Biochemist: A lone phenylalanine sits among the aliphatic and charged side chains of a mostly helical site on our target, a RelE/StbE family addiction module toxin from Treponema.

The target is: MAYKVRIADTAKANLDEIIRYIAEKLSNSKAAVSLLADFEKCKNNLKDLPYMYPLCNDTRLQKKGYRRFLFYKNYVALYSINDKGKIVNILHIFYAECDYAKSV

The starting minibinder is: MLSEEEVDRMMAGDAKLLAILIIRPVERFPRENYSEELREVLRELKEVVEDYKERLGPEEADWDEARKYFNLLVEIFNKVDELIEKAKQ

Computed backbone of the complex, before any changes:
Amino acid sequence: MAYKVRIADTAKANLDEIIRYIAEKLSNSKAAVSLLADFEKCKNNLKDLPYMYPLCNDTRLQKKGYRRFLFYKNYVALYSINDKGKIVNILHIFYAECDYAKSV
Amino acid sequence: MLSEEEVDRMMAGDAKLLAILIIRPVERFPRENYSEELREVLRELKEVVEDYKERLGPEEADWDEARKYFNLLVEIFNKVDELIEKAKQ
């Protein structure tokens, strides 16, 4: 049975900020749409394959079972899996060169 | 036609973000330069957004249904982008 994929409010805010920055400050709506489409593609995979992406490298996050996927070059989405409820929760979205483990 | 405020009340998630990304360049493009093709695609956009509201509403809905609308909106974005660029030539 497929998992329901949810996006936490923090991740929604992260994504909105990134999209608005690219579209408005960089004046690049094509890049913004490409980023959003790649995020959707990766998110779609989680429906059937929630474990396909690796655990986070950070020991604290890894012990919590947090996983991550890369999308659109250098963006990272951090997510958790609730197997009992069949729910994937996308928790945060960061630029990959950021030390996001300190922020979560 | 559609405003960001209307879309924000009618849609949710990635589909909402994409619809806003379509609308903003159109709002900045002079209406006197709209081709008939562009007007038709904008009508299609309105229909897709209204159907989304009717079926799913502004709350996060079933992913399969929301993804269908997202894919339609990507196609509409590409059409609008092409038509605006063509009209600038």
């Amino acid at each position: 049975m497929a998992y329901k994929v949810r996006i936490a409010d923090t991740a929604k805010a992260n994504l909105d900020e990134i999209i608005r920055y690219i579209a408005e400050k960089l004046s690049n709506s094509k890049a913004a749409v490409s980023l959003l489409a790649d995020f959707e593609k990766c998110k779609n995979n989680l429906k059937d394959l929630p474990y396909m992406y690796p655990l986070c490298n950070d020991t604290r996050l890894q012990k919590k079972g947090y996983r991550r996927f890369l999308f659109y070059k250098n963006y990272v989405a951090l997510y958790s899996i609730n197997d009992k409820g069949k729910i994937v929760n996308i928790l945060h979205i960061f630029y990959a060169e950021c030390d996001y483990a300190k922020s979560v | 036609m559609l405003s960001e405020e209307e879309v924000d009340r009618m849609m949710a998630g990635d589909a909402k973000l994409l619809a806003i990304l379509i609308i903003r360049p159109v709002e900045r493009f002079p209406r006197e330069n709209y081709s008939e093709e562009l007007r038709e695609v904008l009508r299609e956009l309105k229909e897709v957004v209204e159907d989304y509201k009717e079926r799913l509403g502004p709350e996060e809905a079933d992913w399969d249904e929301a993804r269908k609308y997202f894919n339609l909106l990507v196609e509409i974005f590409n059409k609008v982008d092409e038509l605006i660029e063509k009209a600038k030539q």

How do they meet?

Structural biologist: Every structure and outcome here is a prediction, with no experiment behind it. Binder helices 2 and 4 cover a hydrophobic strip that includes target L15, I19, V33, L36 and that phenylalanine, F39, with salt bridges around the rim. Each step mutates the best binder so far, the incumbent.

Biochemist: Would ordering D8→E with D14→P give me a better binder than I have now?

Structural biologist: Yes, a better one is predicted, and it becomes the incumbent. On helix 1, the longer E8 reaches a salt bridge with target R20. On helix 2, D14 pairs with target K43 but lies near the like charge of target E40. Proline drops both interactions, keeps touching target F39 and E40, and trades target L36 for I7. A neutral ring plausibly suits this spot, though either mutation could supply the gain.

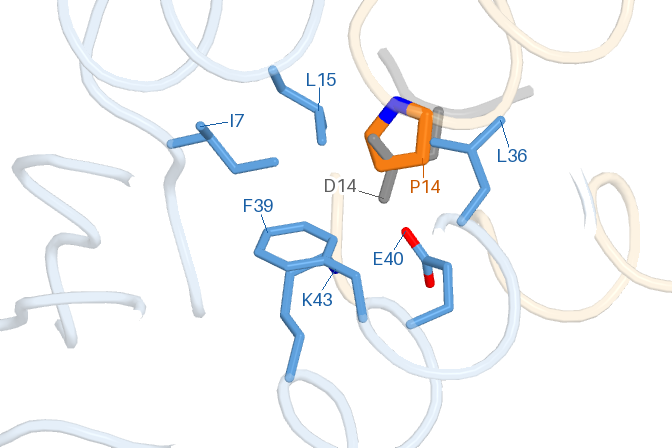
Binder D14→P, old side chain gray and new orange, with target I7, F39, E40 and K43 in blue. In every panel, a dashed line is a polar contact in that particular model; some don't hold up in repeat predictions, and the text doesn't count them.

Biochemist: Evaluate L17→F, L38→N and R67→E: better, worse or equivalent?

Structural biologist: Far worse, as modelled. Binder L17 lies against target L15, D16, I19 and L36, and phenylalanine loses I19. On helix 4, E67 stays beside target N44, adding a hydrogen bond there and a salt bridge to target K47. Binder position 38 has no steady target contact, but asparagine might destabilize helix 3.

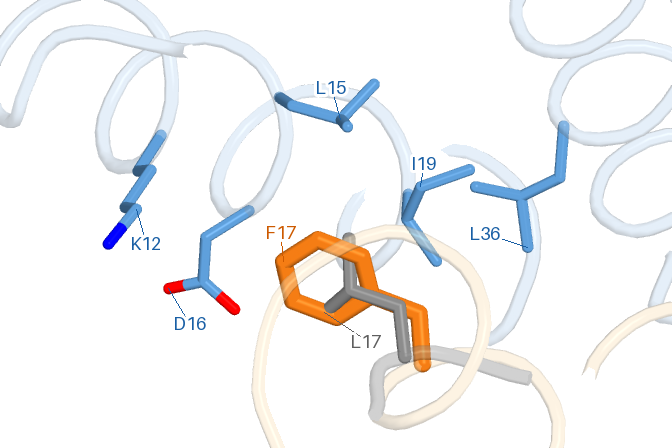
Binder L17→F beside target L15, D16, I19 and L36.

Biochemist: Does it bind better with E8→T and L21→F?

Structural biologist: No, predicted binding is worse. Threonine gives up the bridge to target R20. Binder L21, on helix 2, touches target I19 and A32, and phenylalanine adds target A23, S29 and V33. Meanwhile binder P14 leaves target I7 and F39, so the ring may prop the helix away.

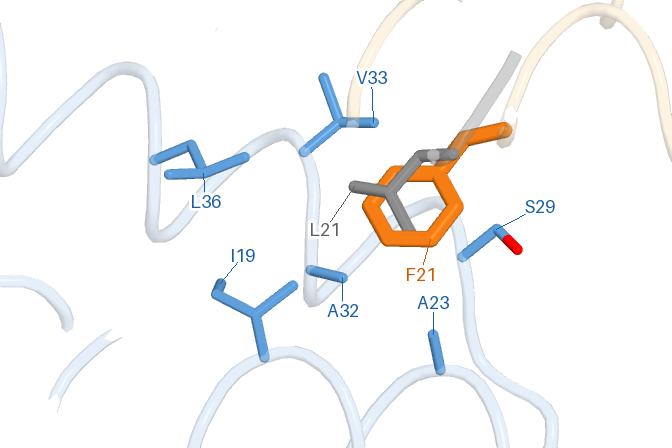
Binder L21→F among target I19, A23, S29, A32 and V33.

Biochemist: What happens to binding if we go with P14→W and L18→M?

Structural biologist: It is expected to get much weaker. Tryptophan meets target L15 and L36 instead of I7, F39 and E40, and binder L17 loses target L15. Methionine keeps leucine's contact with target V33 and adds target L36. I suspect the indole cannot fit where proline sits.

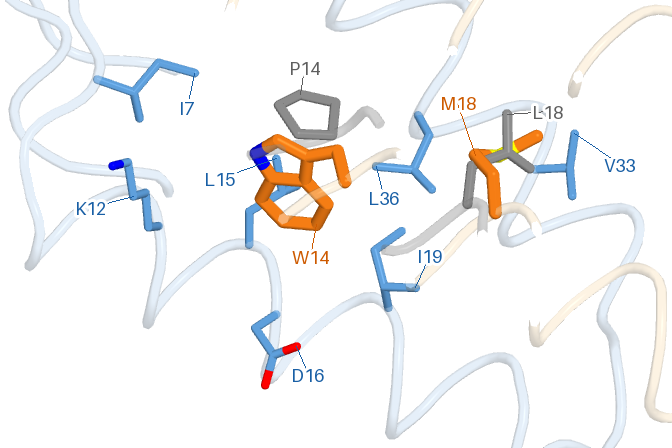
Binder P14→W and L18→M with target I7, L15, V33 and L36.

Biochemist: Would ordering L17→F with E60→G get me a better binder?

Structural biologist: No, a far worse one, by prediction. Phenylalanine again loses target I19. Binder E60, in a loop, only grazes target I7 and K12; glycine removes that contact and may loosen the loop.

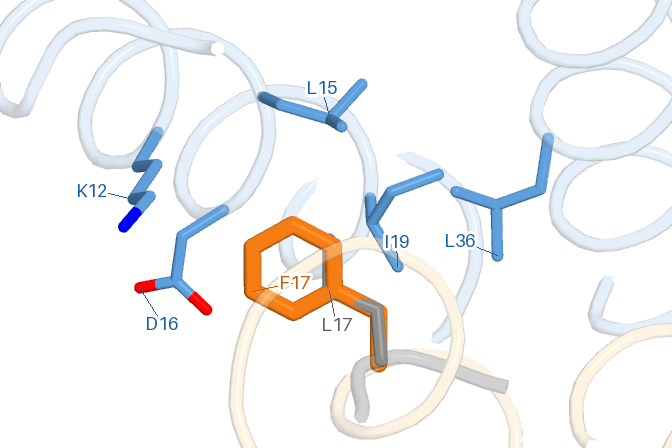
Binder L17→F near target K12, L15, D16, I19 and L36.

Biochemist: How do V7→I and L17→I rate: better, worse or equivalent?

Structural biologist: Far worse in the model. Binder position 7 makes no steady target contact either way. I17 retains target L15, I19 and L36 but loses D16, a small change that hardly explains the drop. Branching next to the backbone may suit these helices poorly.

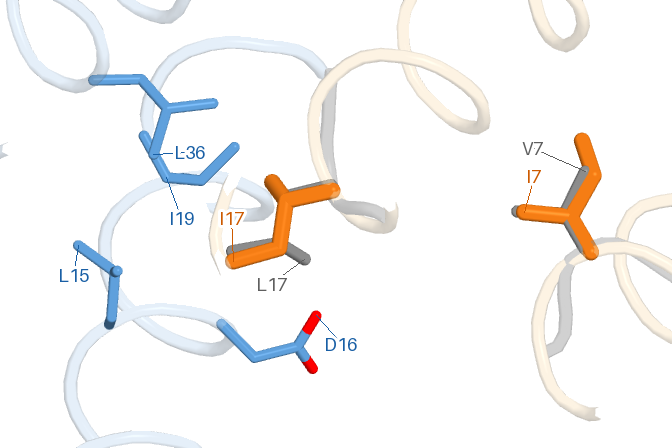
Binder L17→I and V7→I with target L15, D16, I19 and L36.

Biochemist: Is binding better with R24→K and F77→I?

Structural biologist: No, it is computed to be far worse. Lysine preserves the salt bridge to target E24. Binder F77, on helix 4, spans target S29, K30 and V33, whereas isoleucine reaches only V33. Binder P14 also slips off target I7 and F39. The broad ring may help seat the whole binder.

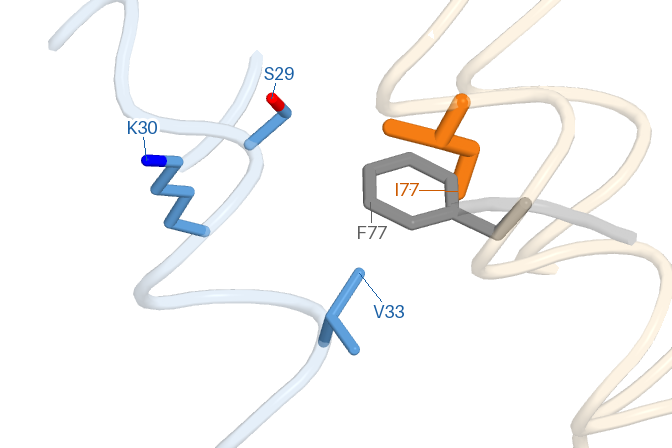
Binder F77→I opposite target S29, K30 and V33.

Biochemist: What happens with E60→G and F70→Y?

Structural biologist: Predicted binding gets much weaker, and the binder cannot be placed reliably, so there are no new contacts to read. In the incumbent, F70 on helix 4 rests against target L36, A37 and E40. An added hydroxyl could be costly to bury there, but the loop glycine may also contribute.

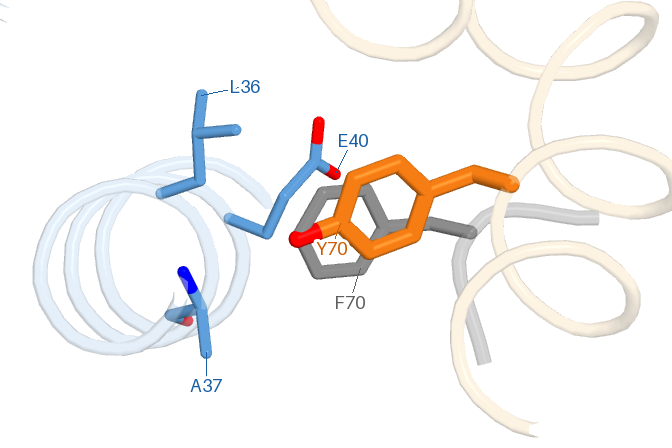
Binder F70→Y with target L36, A37 and E40.

Biochemist: Would ordering P14→I, L18→V and W63→L give me a better binder?

Structural biologist: No, the prediction is far worse, with no trustworthy binding arrangement. The mutations alter the proline beside target I7 and F39, the leucine on target V33, and a tryptophan skimming target V5 and K43. I cannot tell which matters most.

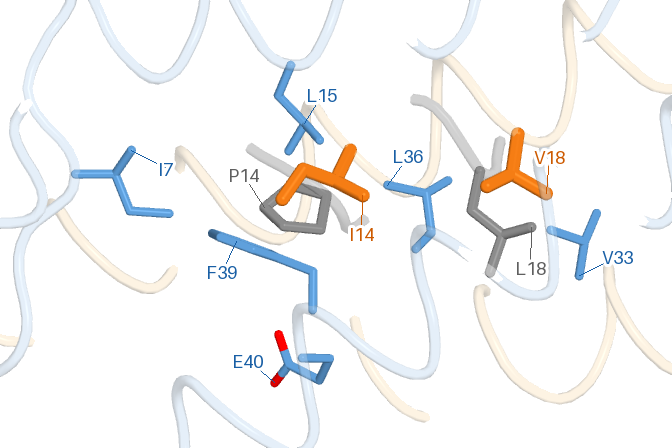
Binder P14→I and L18→V with target I7, V33, L36 and F39.

Biochemist: Evaluate L17→V, L21→F and E60→D: better, worse or equivalent?

Structural biologist: Far worse, as computed, and again the placement is uncertain. Both binder leucines touch target I19 in the incumbent, so shrinking one while enlarging the other may spoil the fit of helix 2. Aspartate keeps the loop's charge with less reach.

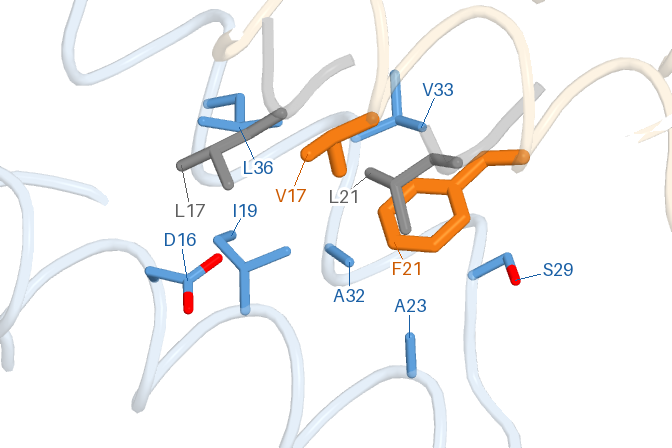
Binder L21→F and L17→V with target D16, I19, A32 and L36.

Biochemist: Does it bind better with I20→R and R67→Q?

Structural biologist: Yes, predicted binding is better, and both carry forward. Binder I20 only brushes target R20. The new arginine forms a salt bridge with target D16, which may outweigh having that positive neighbour. On helix 4, Q67 gives up arginine's contact with target N44 and lightly touches target E40. Neither mutation is tested alone.

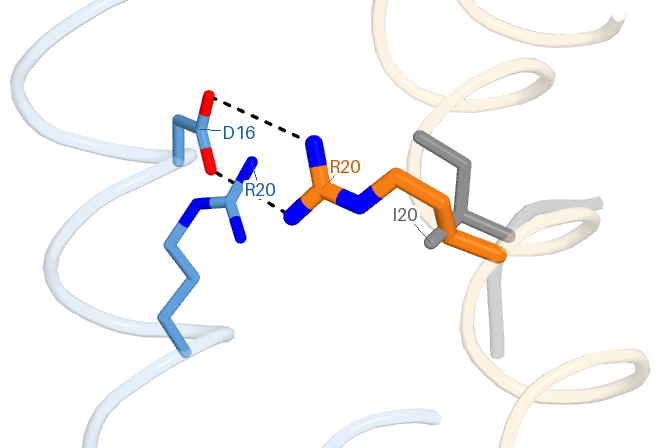
Binder I20→R beside target D16 and R20.

Biochemist: What happens if we go with L18→V, E44→R and W63→D?

Structural biologist: Modelled binding improves, making this the incumbent. Just before this step, binder W63 on helix 4 lies along target E40, K43, N44 and K47. Aspartate instead forms salt bridges with both lysines, a plausible source of the gain. Binder V18 leaves target V33 and just reaches target L36, while binder V74 picks up that valine. Binder position 44 has no steady partner.

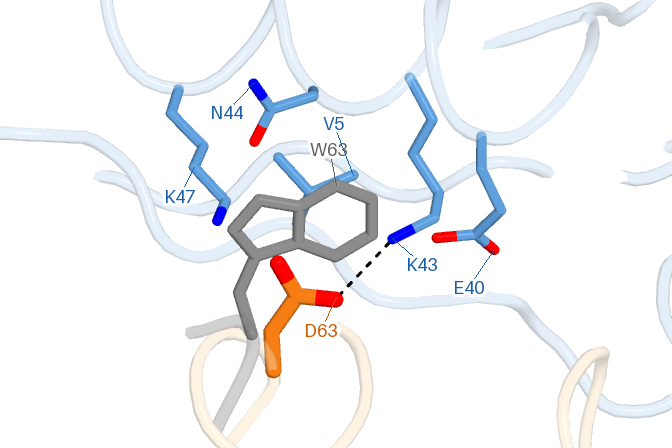
Binder W63→D with target E40, K43, N44 and K47.

Biochemist: Would ordering L21→F with D63→W improve on that?

Structural biologist: No, expect a far worse binder. Tryptophan touches target I7, K12 and K43 but forfeits the aspartate's salt bridges. F21 spreads onto target A23 and S29, and once more binder P14 loses target I7 and F39.

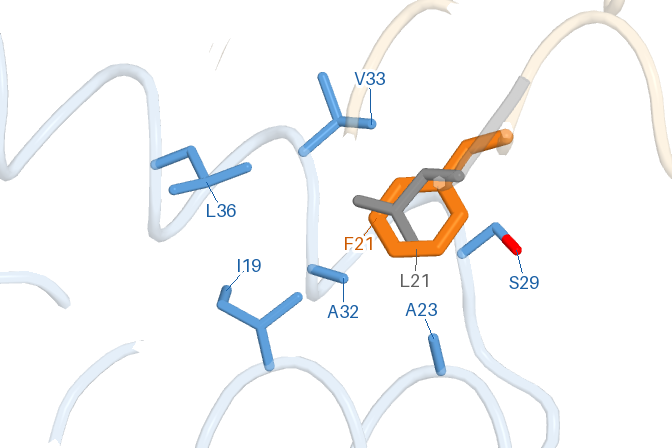
Binder L21→F with target I19, A23, S29, A32 and V33.

Biochemist: And G13→E with L21→M: better, worse or equivalent?

Structural biologist: Worse, by prediction. The loop glycine has no steady contact, while glutamate meets target K12 but approaches the negative target D16. Methionine, like phenylalanine, extends to target A23 and S29, and binder P14 loses target I7, F39 and E40. Extra contact at one end of helix 2 seems to cost contact at the other.

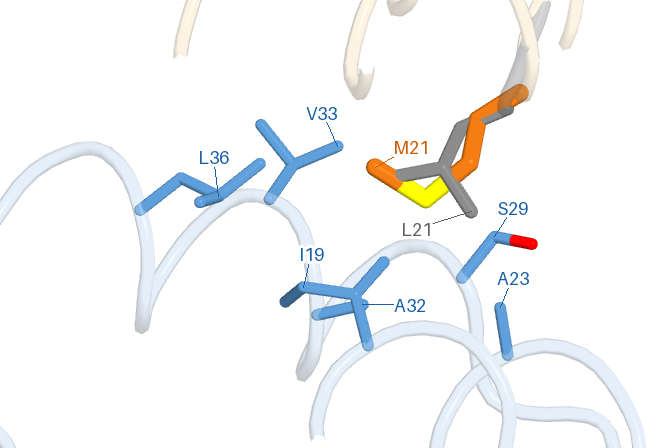
Binder L21→M among target I19, A23, S29, A32 and V33.

Biochemist: Does it bind better with L17→F, E50→K and Q67→K?

Structural biologist: No, computed binding is worse. F17 touches target L15, D16 and L36, just as leucine now does, so those contacts explain little. Binder position 50 stays off the interface. K67 trades a hydrogen bond with target K47 for contact with target N44, and binder D63 loses its bridge to that lysine, perhaps because of the added positive charge.

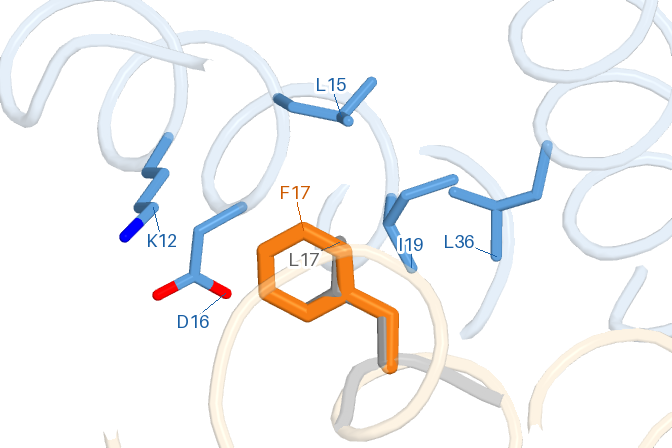
Binder L17→F alongside target L15, D16 and L36.

Biochemist: What happens to binding with A12→R and P14→F?

Structural biologist: It gets much weaker in the model, and the binder shifts position. Neither R12, in the loop, nor F14 holds a steady target contact, so proline's hold on target I7, F39 and E40 is gone. Binder L17 also leaves target L15 and D16. As with tryptophan, the ring may be too large.

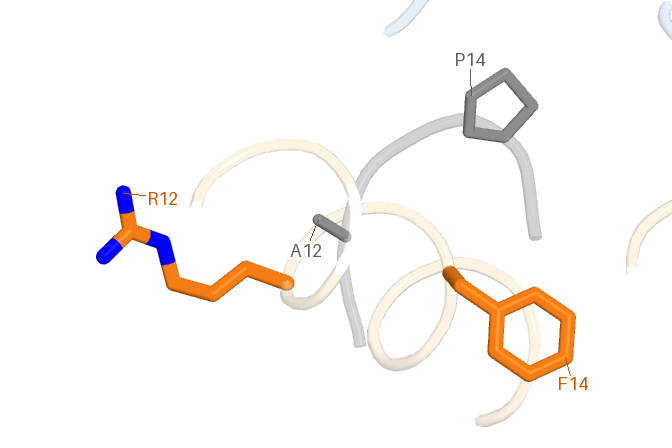
Binder P14→F and A12→R, with the old binder laid onto the new pose.

Biochemist: Would ordering P14→D, L17→F and D63→Y give me a better binder?

Structural biologist: No, a far worse one is predicted. D14 regains its bridge to target K43, but loses target I7 and again sits near the negative target E40. F17 keeps leucine's partners, while Y63 abandons target K43 and K47 without finding others.

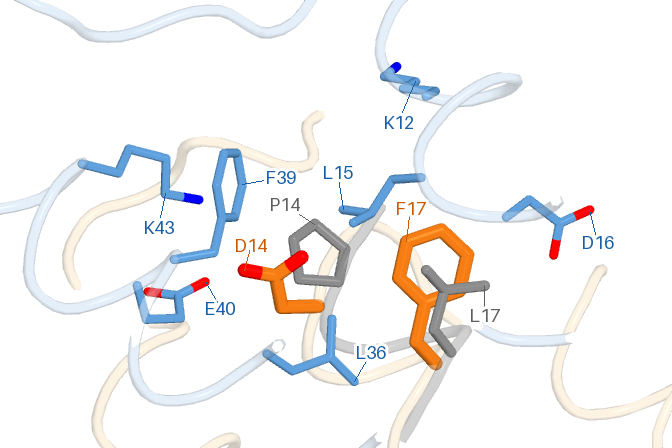
Binder P14→D and L17→F with target L15, L36, F39, E40 and K43.

Biochemist: Which design comes out best?

Structural biologist: The incumbent carrying D8→E, D14→P, L18→V, I20→R, E44→R, W63→D and R67→Q. It is predicted to bind far better than the start, with a confidently modelled interface.

Its sequence is: MLSEEEVERMMAGPAKLVARLIIRPVERFPRENYSEELREVLRRLKEVVEDYKERLGPEEADDDEAQKYFNLLVEIFNKVDELIEKAKQ

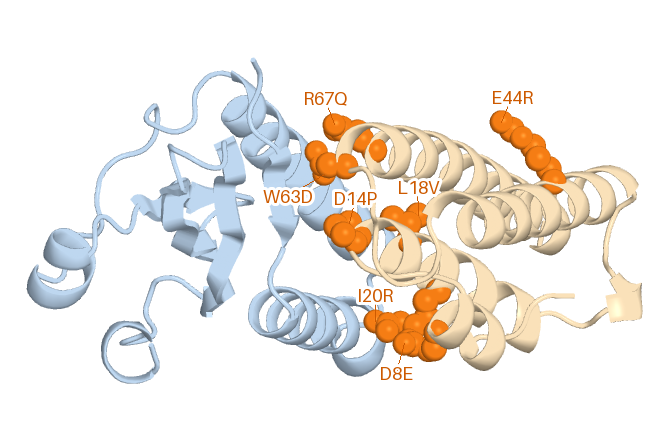
The final complex, target pale blue and binder pale orange, with side chains that differ from the start as orange spheres.

Biochemist: So what does this target want from a binder?

Structural biologist: The mutations come in groups, so preferences at single positions are inferences. In the centre, the predictions favor closely sized hydrophobic side chains: binder P14 against target I7 and F39, binder L17 against target L15 and L36, and binder L21 against target I19, A32 and V33. Binder F70, V74 and F77 cover the strip from helix 4.

At the rim, they favor complementary charges. Binder E8, R20 and R24 pair with target R20, D16 and E24, respectively. Binder E60 and D81 meet target K12 and K30, and binder D63 bridges target K43 and K47, with binder D64 and neutral Q67 also engaging that last lysine.

They disfavor designs that replace binder P14 or L17, enlarge L21, alter F70 or F77, or give up the acids at 8 and 63. Above all, be wary of a bulkier side chain that gains local contacts while the binder's proline loses its place on target F39.